Student: How can a small binder hold on to a site where greasy and aromatic side chains sit among polar and positively charged ones? The target is probable prefoldin subunit 4 from Eimeriidae, possibly just one domain of it.

Target sequence: MASEIDVSEEAQKRLCRFSYLSHSIGTMEERLAVLKKKITALSDASEEVEVSFTDDDLWIKVGQSCYVQQSADGVQEHLSAAQEETRAELRKLDNTLAAYRSEMLELKAKLYAEFGNRVNLDK

Starting minibinder, 66 residues: MNALELLVAYLMRDLRKTGDSPEKVVKEFLERQGMSDVSPSFFRFLVDLVERVRANPNFDWSIFSQ

Tutor: It has to cover nonpolar surface without stranding polar groups. The site is a helical stretch from Gln12 to His23, flanked by residues from both ends of the target chain. All the structures and binding outcomes here are computed predictions, not measurements. Edits always refer to the binder, and the residues they touch belong to the target.

Student: What comes of N2S+L6A+Q33N+S39L? Binder Leu6 rests on Leu15 and Phe115, and binder Gln33 meets Gln12, Lys13 and Cys16. The other two only graze the target.

Tutor: It ranks worse than the start, which remains the current lead. Binder Leu39 gains packing on Tyr20, but Ala6 hardly reaches Leu15 and loses Phe115. That lost nonpolar cover is a plausible cause.

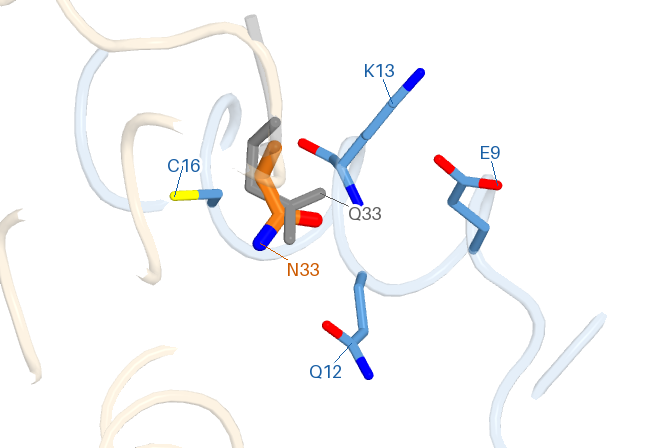
Q33N, with the old side chain gray, the new one orange, and target Glu9, Gln12, Lys13 and Cys16 blue. Here and below, any dashes link polar atoms that lie close in one sampled model; the discussion ignores those that don't recur across predictions.

Student: And Y10F+K27R+E28R+Q33N? Binder Tyr10 lies against Val7, Gln12 and Leu15, while positions 27 and 28 have no steady partner.

Tutor: It ranks about the same, so the start stays. Binder Phe10 keeps Val7 and Leu15, and Asn33 keeps a hydrogen bond to the target's Lys13 backbone, suggesting that both are tolerated.

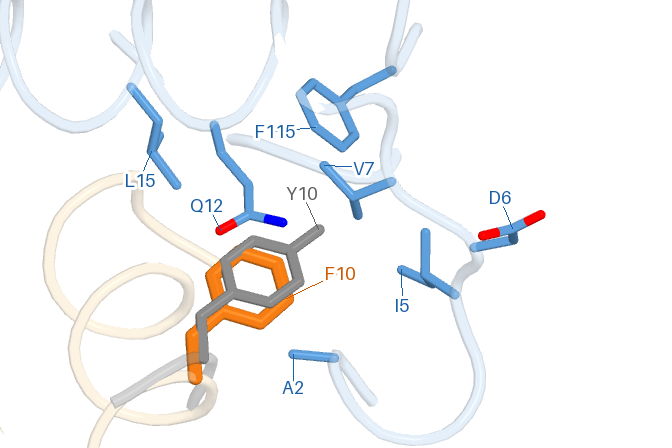
Y10F among target Ile5, Val7, Gln12, Leu15 and Phe115.

Student: Next is V38M+F42S+F64W+S65E. Binder Val38 touches Tyr20, Phe42 spans target Ser19, Tyr20 and His23, and positions 64 and 65 lie by Lys123.

Tutor: By the model, this is far less likely to bind. No reliable complex emerges. Serine cannot cover the surface that a phenyl ring does, which may matter, though the other edits could contribute.

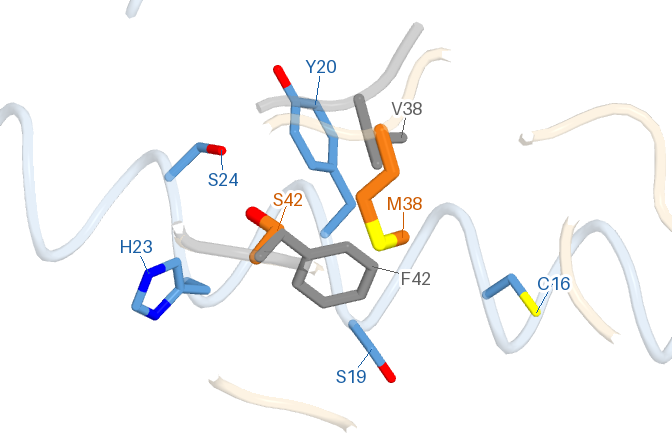
F42S and V38M near target Cys16, Ser19, Tyr20 and His23.

Student: What about Y10F+Q33N+M35E? Met35, in a binder loop, leans on Cys16, Arg17 and Tyr20.

Tutor: It outperforms the start in silico and becomes the current lead. Binder Glu35 forms a salt bridge with Arg17, and Asn33 hydrogen-bonds to target Gln12. The other two edits appear in the earlier neutral step, so the charge pair is the likeliest explanation, although it is not tested alone.

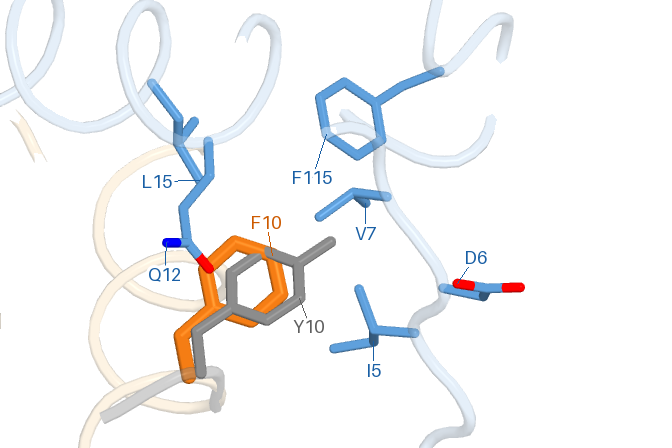
Y10F beside target Ile5, Val7, Gln12 and Leu15.

Student: From that lead, how does A9L+R13L+V38E+F45I fare? The binder's Ala9 and Arg13 make little or no contact, Val38 sits on target Tyr20, and Phe45 on target His23.

Tutor: The step is predicted to diminish binding and is dropped. Binder Glu38 pairs with Arg17 and hydrogen-bonds to Tyr20, while Ile45 only brushes His23. Perhaps a second carboxylate near the same arginine fails to repay the cost of shedding its water.

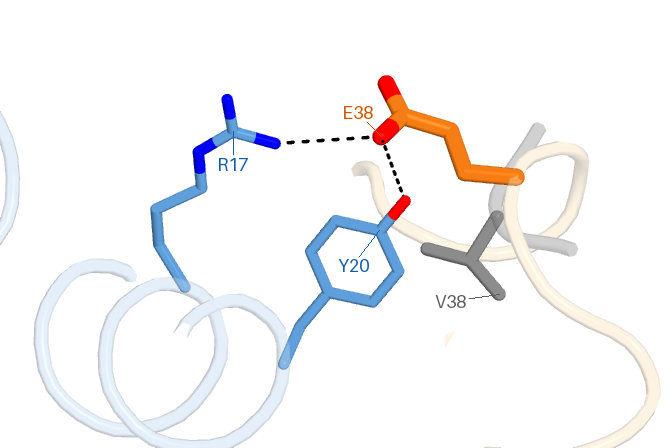
V38E with target Arg17 and Tyr20.

Student: Then comes L4Y+F29Y+L30M+F45H. Phe29, in the binder's second helix, covers Gln12 and Cys16, and the two leucines skim Ser19 and Cys16.

Tutor: It underperforms the current lead in silico. The new tyrosines hydrogen-bond to Ser19's backbone and to Gln12, but binder positions 7, 29 and 33 all lose their packing against Cys16. The added polar contacts apparently don't compensate.

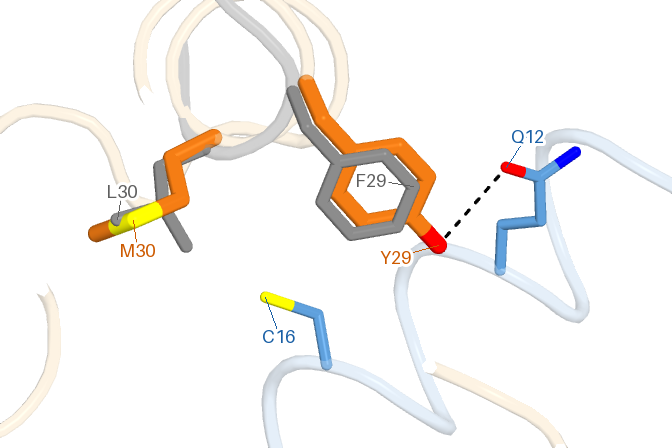
F29Y and L30M by target Gln12 and Cys16.

Student: How about F10Y+E35R+V38I+F42K? That changes the binder's contacts with Val7 and Leu15, with Arg17, and with Tyr20 and His23.

Tutor: It is expected to be a far weaker binder, and it has no dependable placement. I suspect the positive charges: one replaces the partner of target Arg17, and the other replaces a packed aromatic ring.

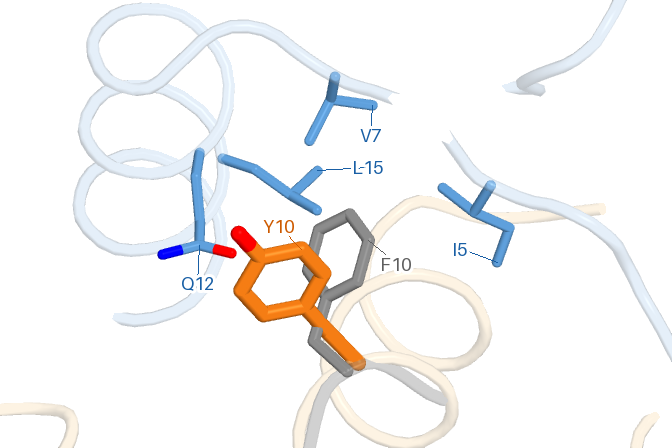
F10Y laid onto the earlier design's pose, with target Ile5, Val7, Gln12 and Leu15.

Student: And L6H+E35D+F42T+F64I? Binder Leu6 covers Leu15 and Phe115, Glu35 and Phe42 hold the target helix, and Phe64 grazes target Lys123.

Tutor: That ranks far worse. Without a trustworthy structure, I can only infer that making two nonpolar contacts more polar is costly.

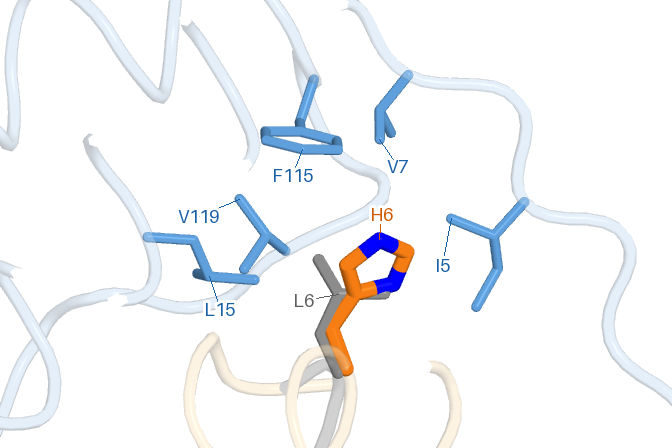
L6H superimposed on the earlier design's pose, near target Leu15, Phe115 and Val119.

Student: What does L4N+N33R+E35D+F45R do? Binder Asn33 nestles among Gln12, Lys13 and Cys16. The others face Ser19, Arg17 and His23.

Tutor: The model rates it less likely to bind. Binder Asn4 hydrogen-bonds to Ser19 and Asp35 keeps the salt bridge, but positions 33 and 35 both let go of Cys16, and Arg45 scarcely meets His23. The packing around the charge pair seems to matter too.

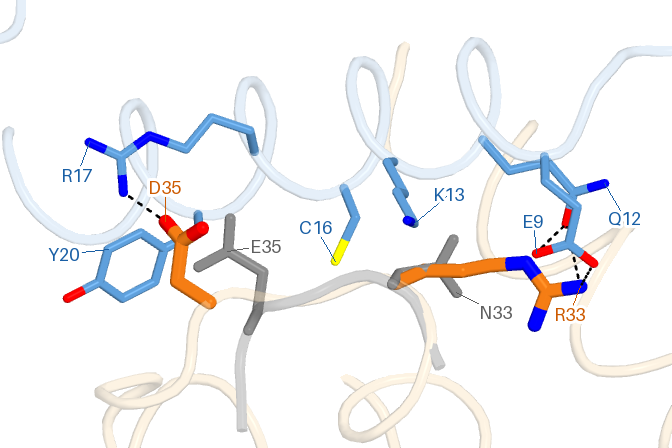
N33R and E35D with target Gln12, Lys13, Cys16 and Arg17.

Student: Consider V38A+S39L+S62D. Binder Val38 rests on Tyr20, Ser39 skims that ring, and Ser62 has no steady contact.

Tutor: The ranking is essentially unchanged, and the current lead stays. Binder Ala38 and Leu39 both lie against Tyr20, so this loop may have several ways to cover it.

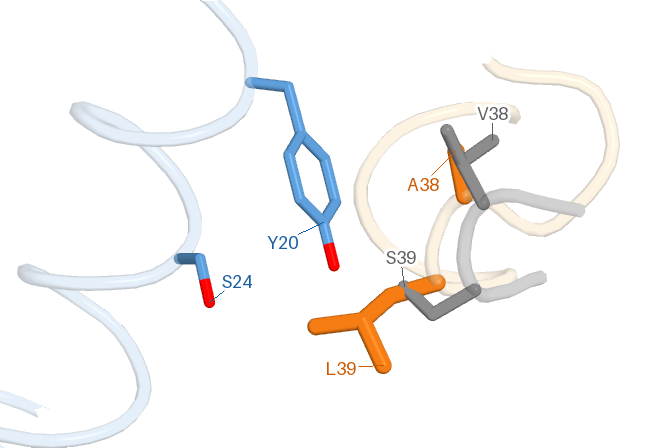
S39L and V38A near target Tyr20 and Ser24.

Student: What of R13L+N33L+V38M+F45S? Binder Arg13 brushes Ile5 and Gln12, Asn33 hydrogen-bonds to target Gln12, and the other two touch Tyr20 and His23.

Tutor: A weaker binder is expected. Binder Met38 reaches Cys16 and Arg32 pairs with target Glu9, but Leu33 cannot make the hydrogen bond and leaves Lys13 and Cys16. Binder Glu35 also loses packing on Arg17. The losses may outweigh the gains.

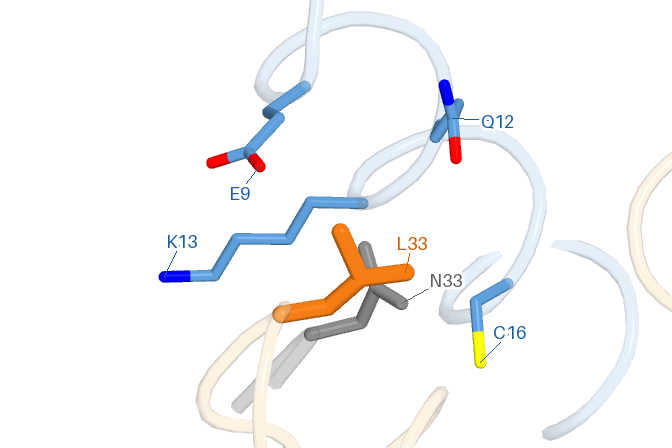
N33L beside target Glu9, Gln12, Lys13 and Cys16.

Student: And L4H+N33T+S41E+F45N? Binder Ser41 hydrogen-bonds to His23, which Phe45 also touches. Positions 4 and 33 face Ser19 and the Gln12 region.

Tutor: It underperforms by a wide margin in silico, with no convincing bound arrangement. Disturbing the partners of His23 and Gln12 together might explain that, but there are no contacts to check.

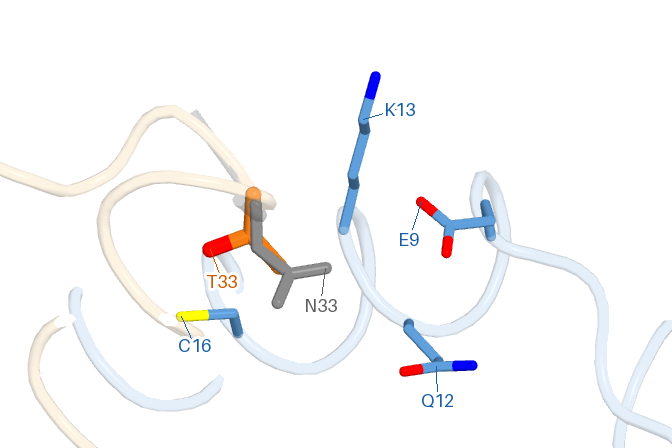
N33T with target Glu9, Gln12, Lys13 and Cys16.

Student: Next is N2S+L6F+F29L+S65M. Binder Leu6 sits on Leu15 and Phe115, and Phe29 on target Gln12 and Cys16. The other two make little or no contact.

Tutor: This step is predicted to boost binding, and all four edits enter the current lead. Binder Phe6 spans Leu15 and Val119, and the backbones of binder Met1 and Leu4 gain hydrogen bonds to Arg118 and Ser19. The larger ring may seat the first helix better, even as Leu29 makes less contact, but no edit is isolated.

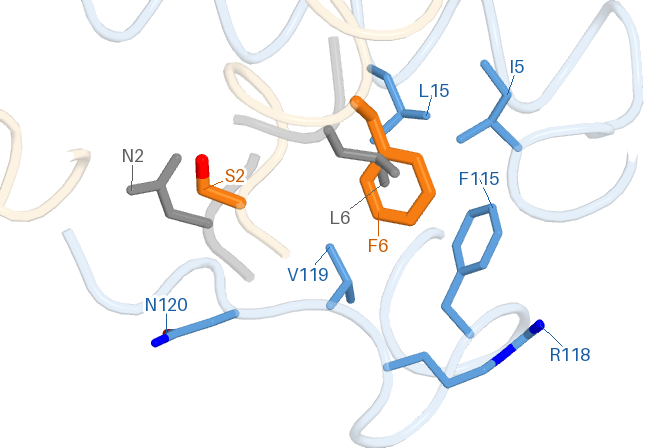
L6F and N2S among target Leu15, Phe115, Arg118, Val119 and Asn120.

Student: On that background, what about S2E+A3L+L4V+F42I? Binder Ala3 fits against Leu15 and Phe18, Leu4's backbone bonds to target Ser19, and Phe42 still covers Ser19, Tyr20 and His23.

Tutor: It ranks far worse and cannot be placed with confidence. Crowding at position 3 and losing the flat ring at 42 are both plausible causes.

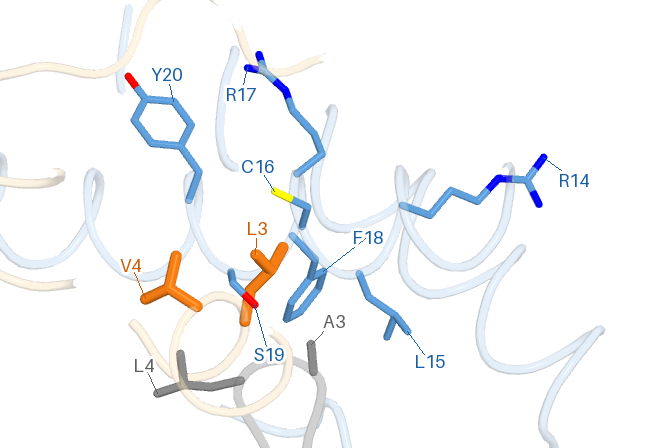
A3L and L4V laid onto the earlier design's pose, with target Leu15, Phe18 and Ser19.

Student: How does F10Y+V38L+F42I+F45A do? Binder Phe10 contacts Ile5, Val7, Gln12 and Leu15, and the rest cover the Tyr20 and His23 patch.

Tutor: Predicted binding diminishes sharply. The binder shifts, with its Tyr10 hydrogen-bonding to Asp6 and the Val7 backbone while positions 38, 42 and 45 all but leave the target. New bonds at one end seem unable to replace packing at the other.

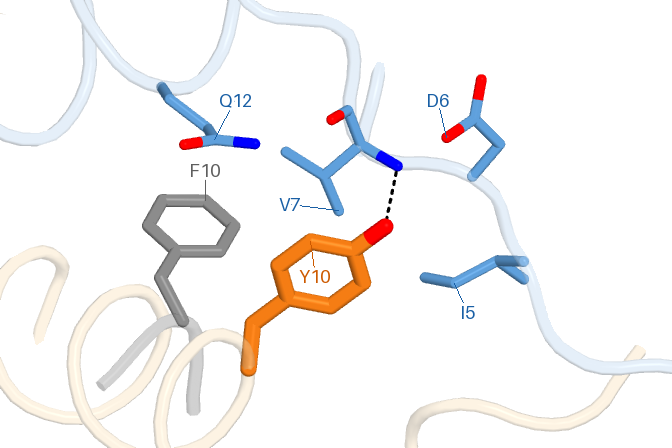
F10Y, with the old binder laid onto the new pose, near target Ile5, Asp6, Val7 and Gln12.

Student: And L7R+R13K+F42Y? Binder Leu7 touches Cys16, binder Arg13 touches Ile5, and Phe42 occupies its usual patch.

Tutor: This is much less likely to bind, by the model, which finds no secure pose. Binder Arg7 would bring charge into a nonpolar contact, and Tyr42's hydroxyl may lack room or a partner. Either could be responsible.

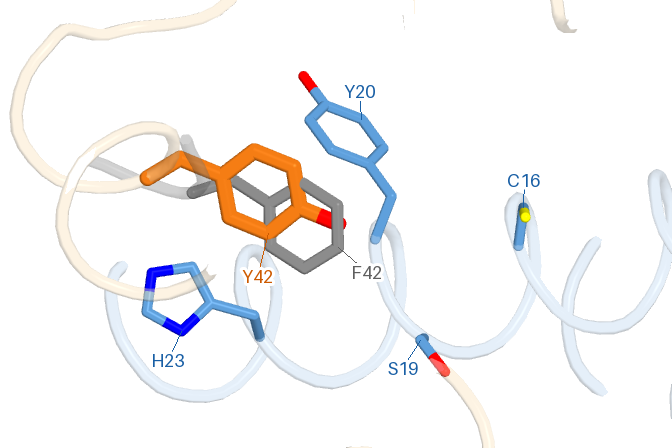
F42Y by target Cys16, Ser19, Tyr20 and His23.

Student: What happens with L29F+S36P+F45M+S62D? Binder Leu29 skims Gln12 and Cys16, Phe45 leans on target His23, and neither serine has a steady partner.

Tutor: It ranks better and becomes the current lead. Binder Phe29 again covers Gln12 and Cys16, Leu7 regains target Leu15, and Phe42's backbone hydrogen-bonds to His23, though Met45 hardly touches it. The restored ring may help, and proline may stiffen the loop, but their shares can't be separated.

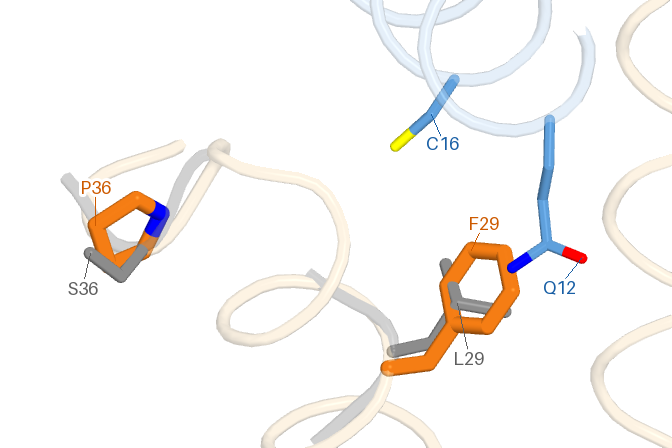
L29F and S36P with target Gln12 and Cys16.

Student: And S2L+L4P+R32Y+F42M? Binder Ser2 and Arg32 graze Asn120 and Lys13, Leu4's backbone bonds to target Ser19, and Phe42 holds the His23 patch.

Tutor: A far weaker binder is expected, and no credible complex forms. Proline removes a backbone hydrogen-bond donor and may distort the first helix, while methionine lacks phenylalanine's flat face.

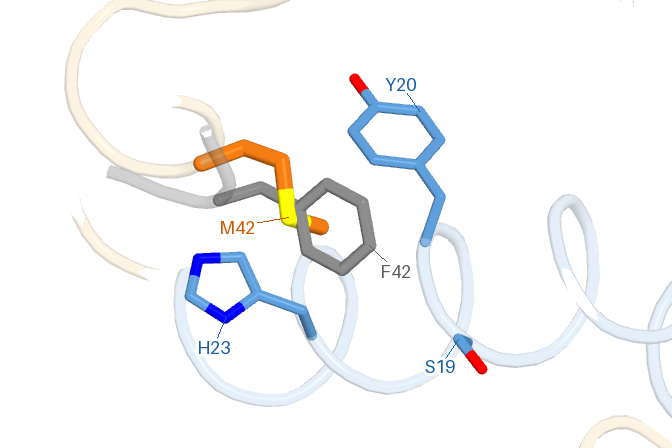
F42M overlaid on the earlier design's pose, with target Ser19, Tyr20 and His23.

Student: Which design comes out best overall?

Tutor: The one carrying N2S+L6F+Y10F+Q33N+M35E+S36P+F45M+S62D+S65M. It ranks far better than the start, and its interface is confidently predicted.

Final sequence: MSALEFLVAFLMRDLRKTGDSPEKVVKEFLERNGEPDVSPSFFRMLVDLVERVRANPNFDWDIFMQ

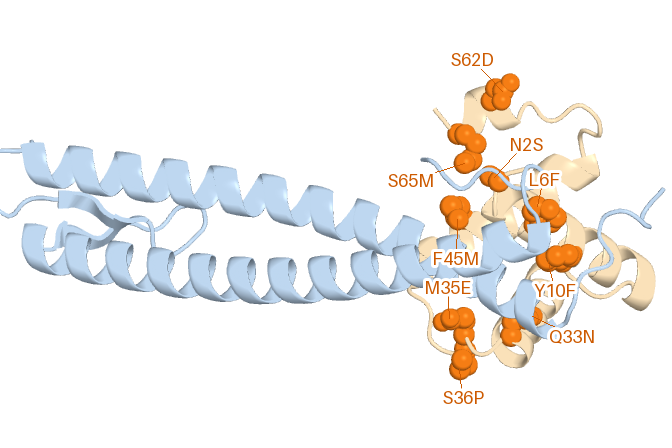
The final complex, with the target pale blue, the binder pale orange, and side chains that differ from the start as orange spheres.

Student: So what does this target want from a binder?

Tutor: The predictions favor a nonpolar face on the first helix, with binder Ala3, Phe6, Leu7 and Phe10 covering target Leu15 and its surroundings. In the middle, they favor binder Phe29 over Gln12 and Cys16, a compact amide at 33 to hydrogen-bond with Gln12, and glutamate at 35 to pair with Arg17 while still touching Cys16.

At the far end, they favor a small nonpolar residue at 38 against Tyr20, serine at 41 bonded to His23, and phenylalanine at 42. Every step replacing that phenylalanine ranks far worse, even with tyrosine, though always alongside other edits. Position 45 can do without its ring, since the best design has methionine there.

They argue against shrinking the nonpolar contacts of the first helix or making them polar, putting positive charge opposite Arg17, and giving up packing on Cys16 for extra hydrogen bonds.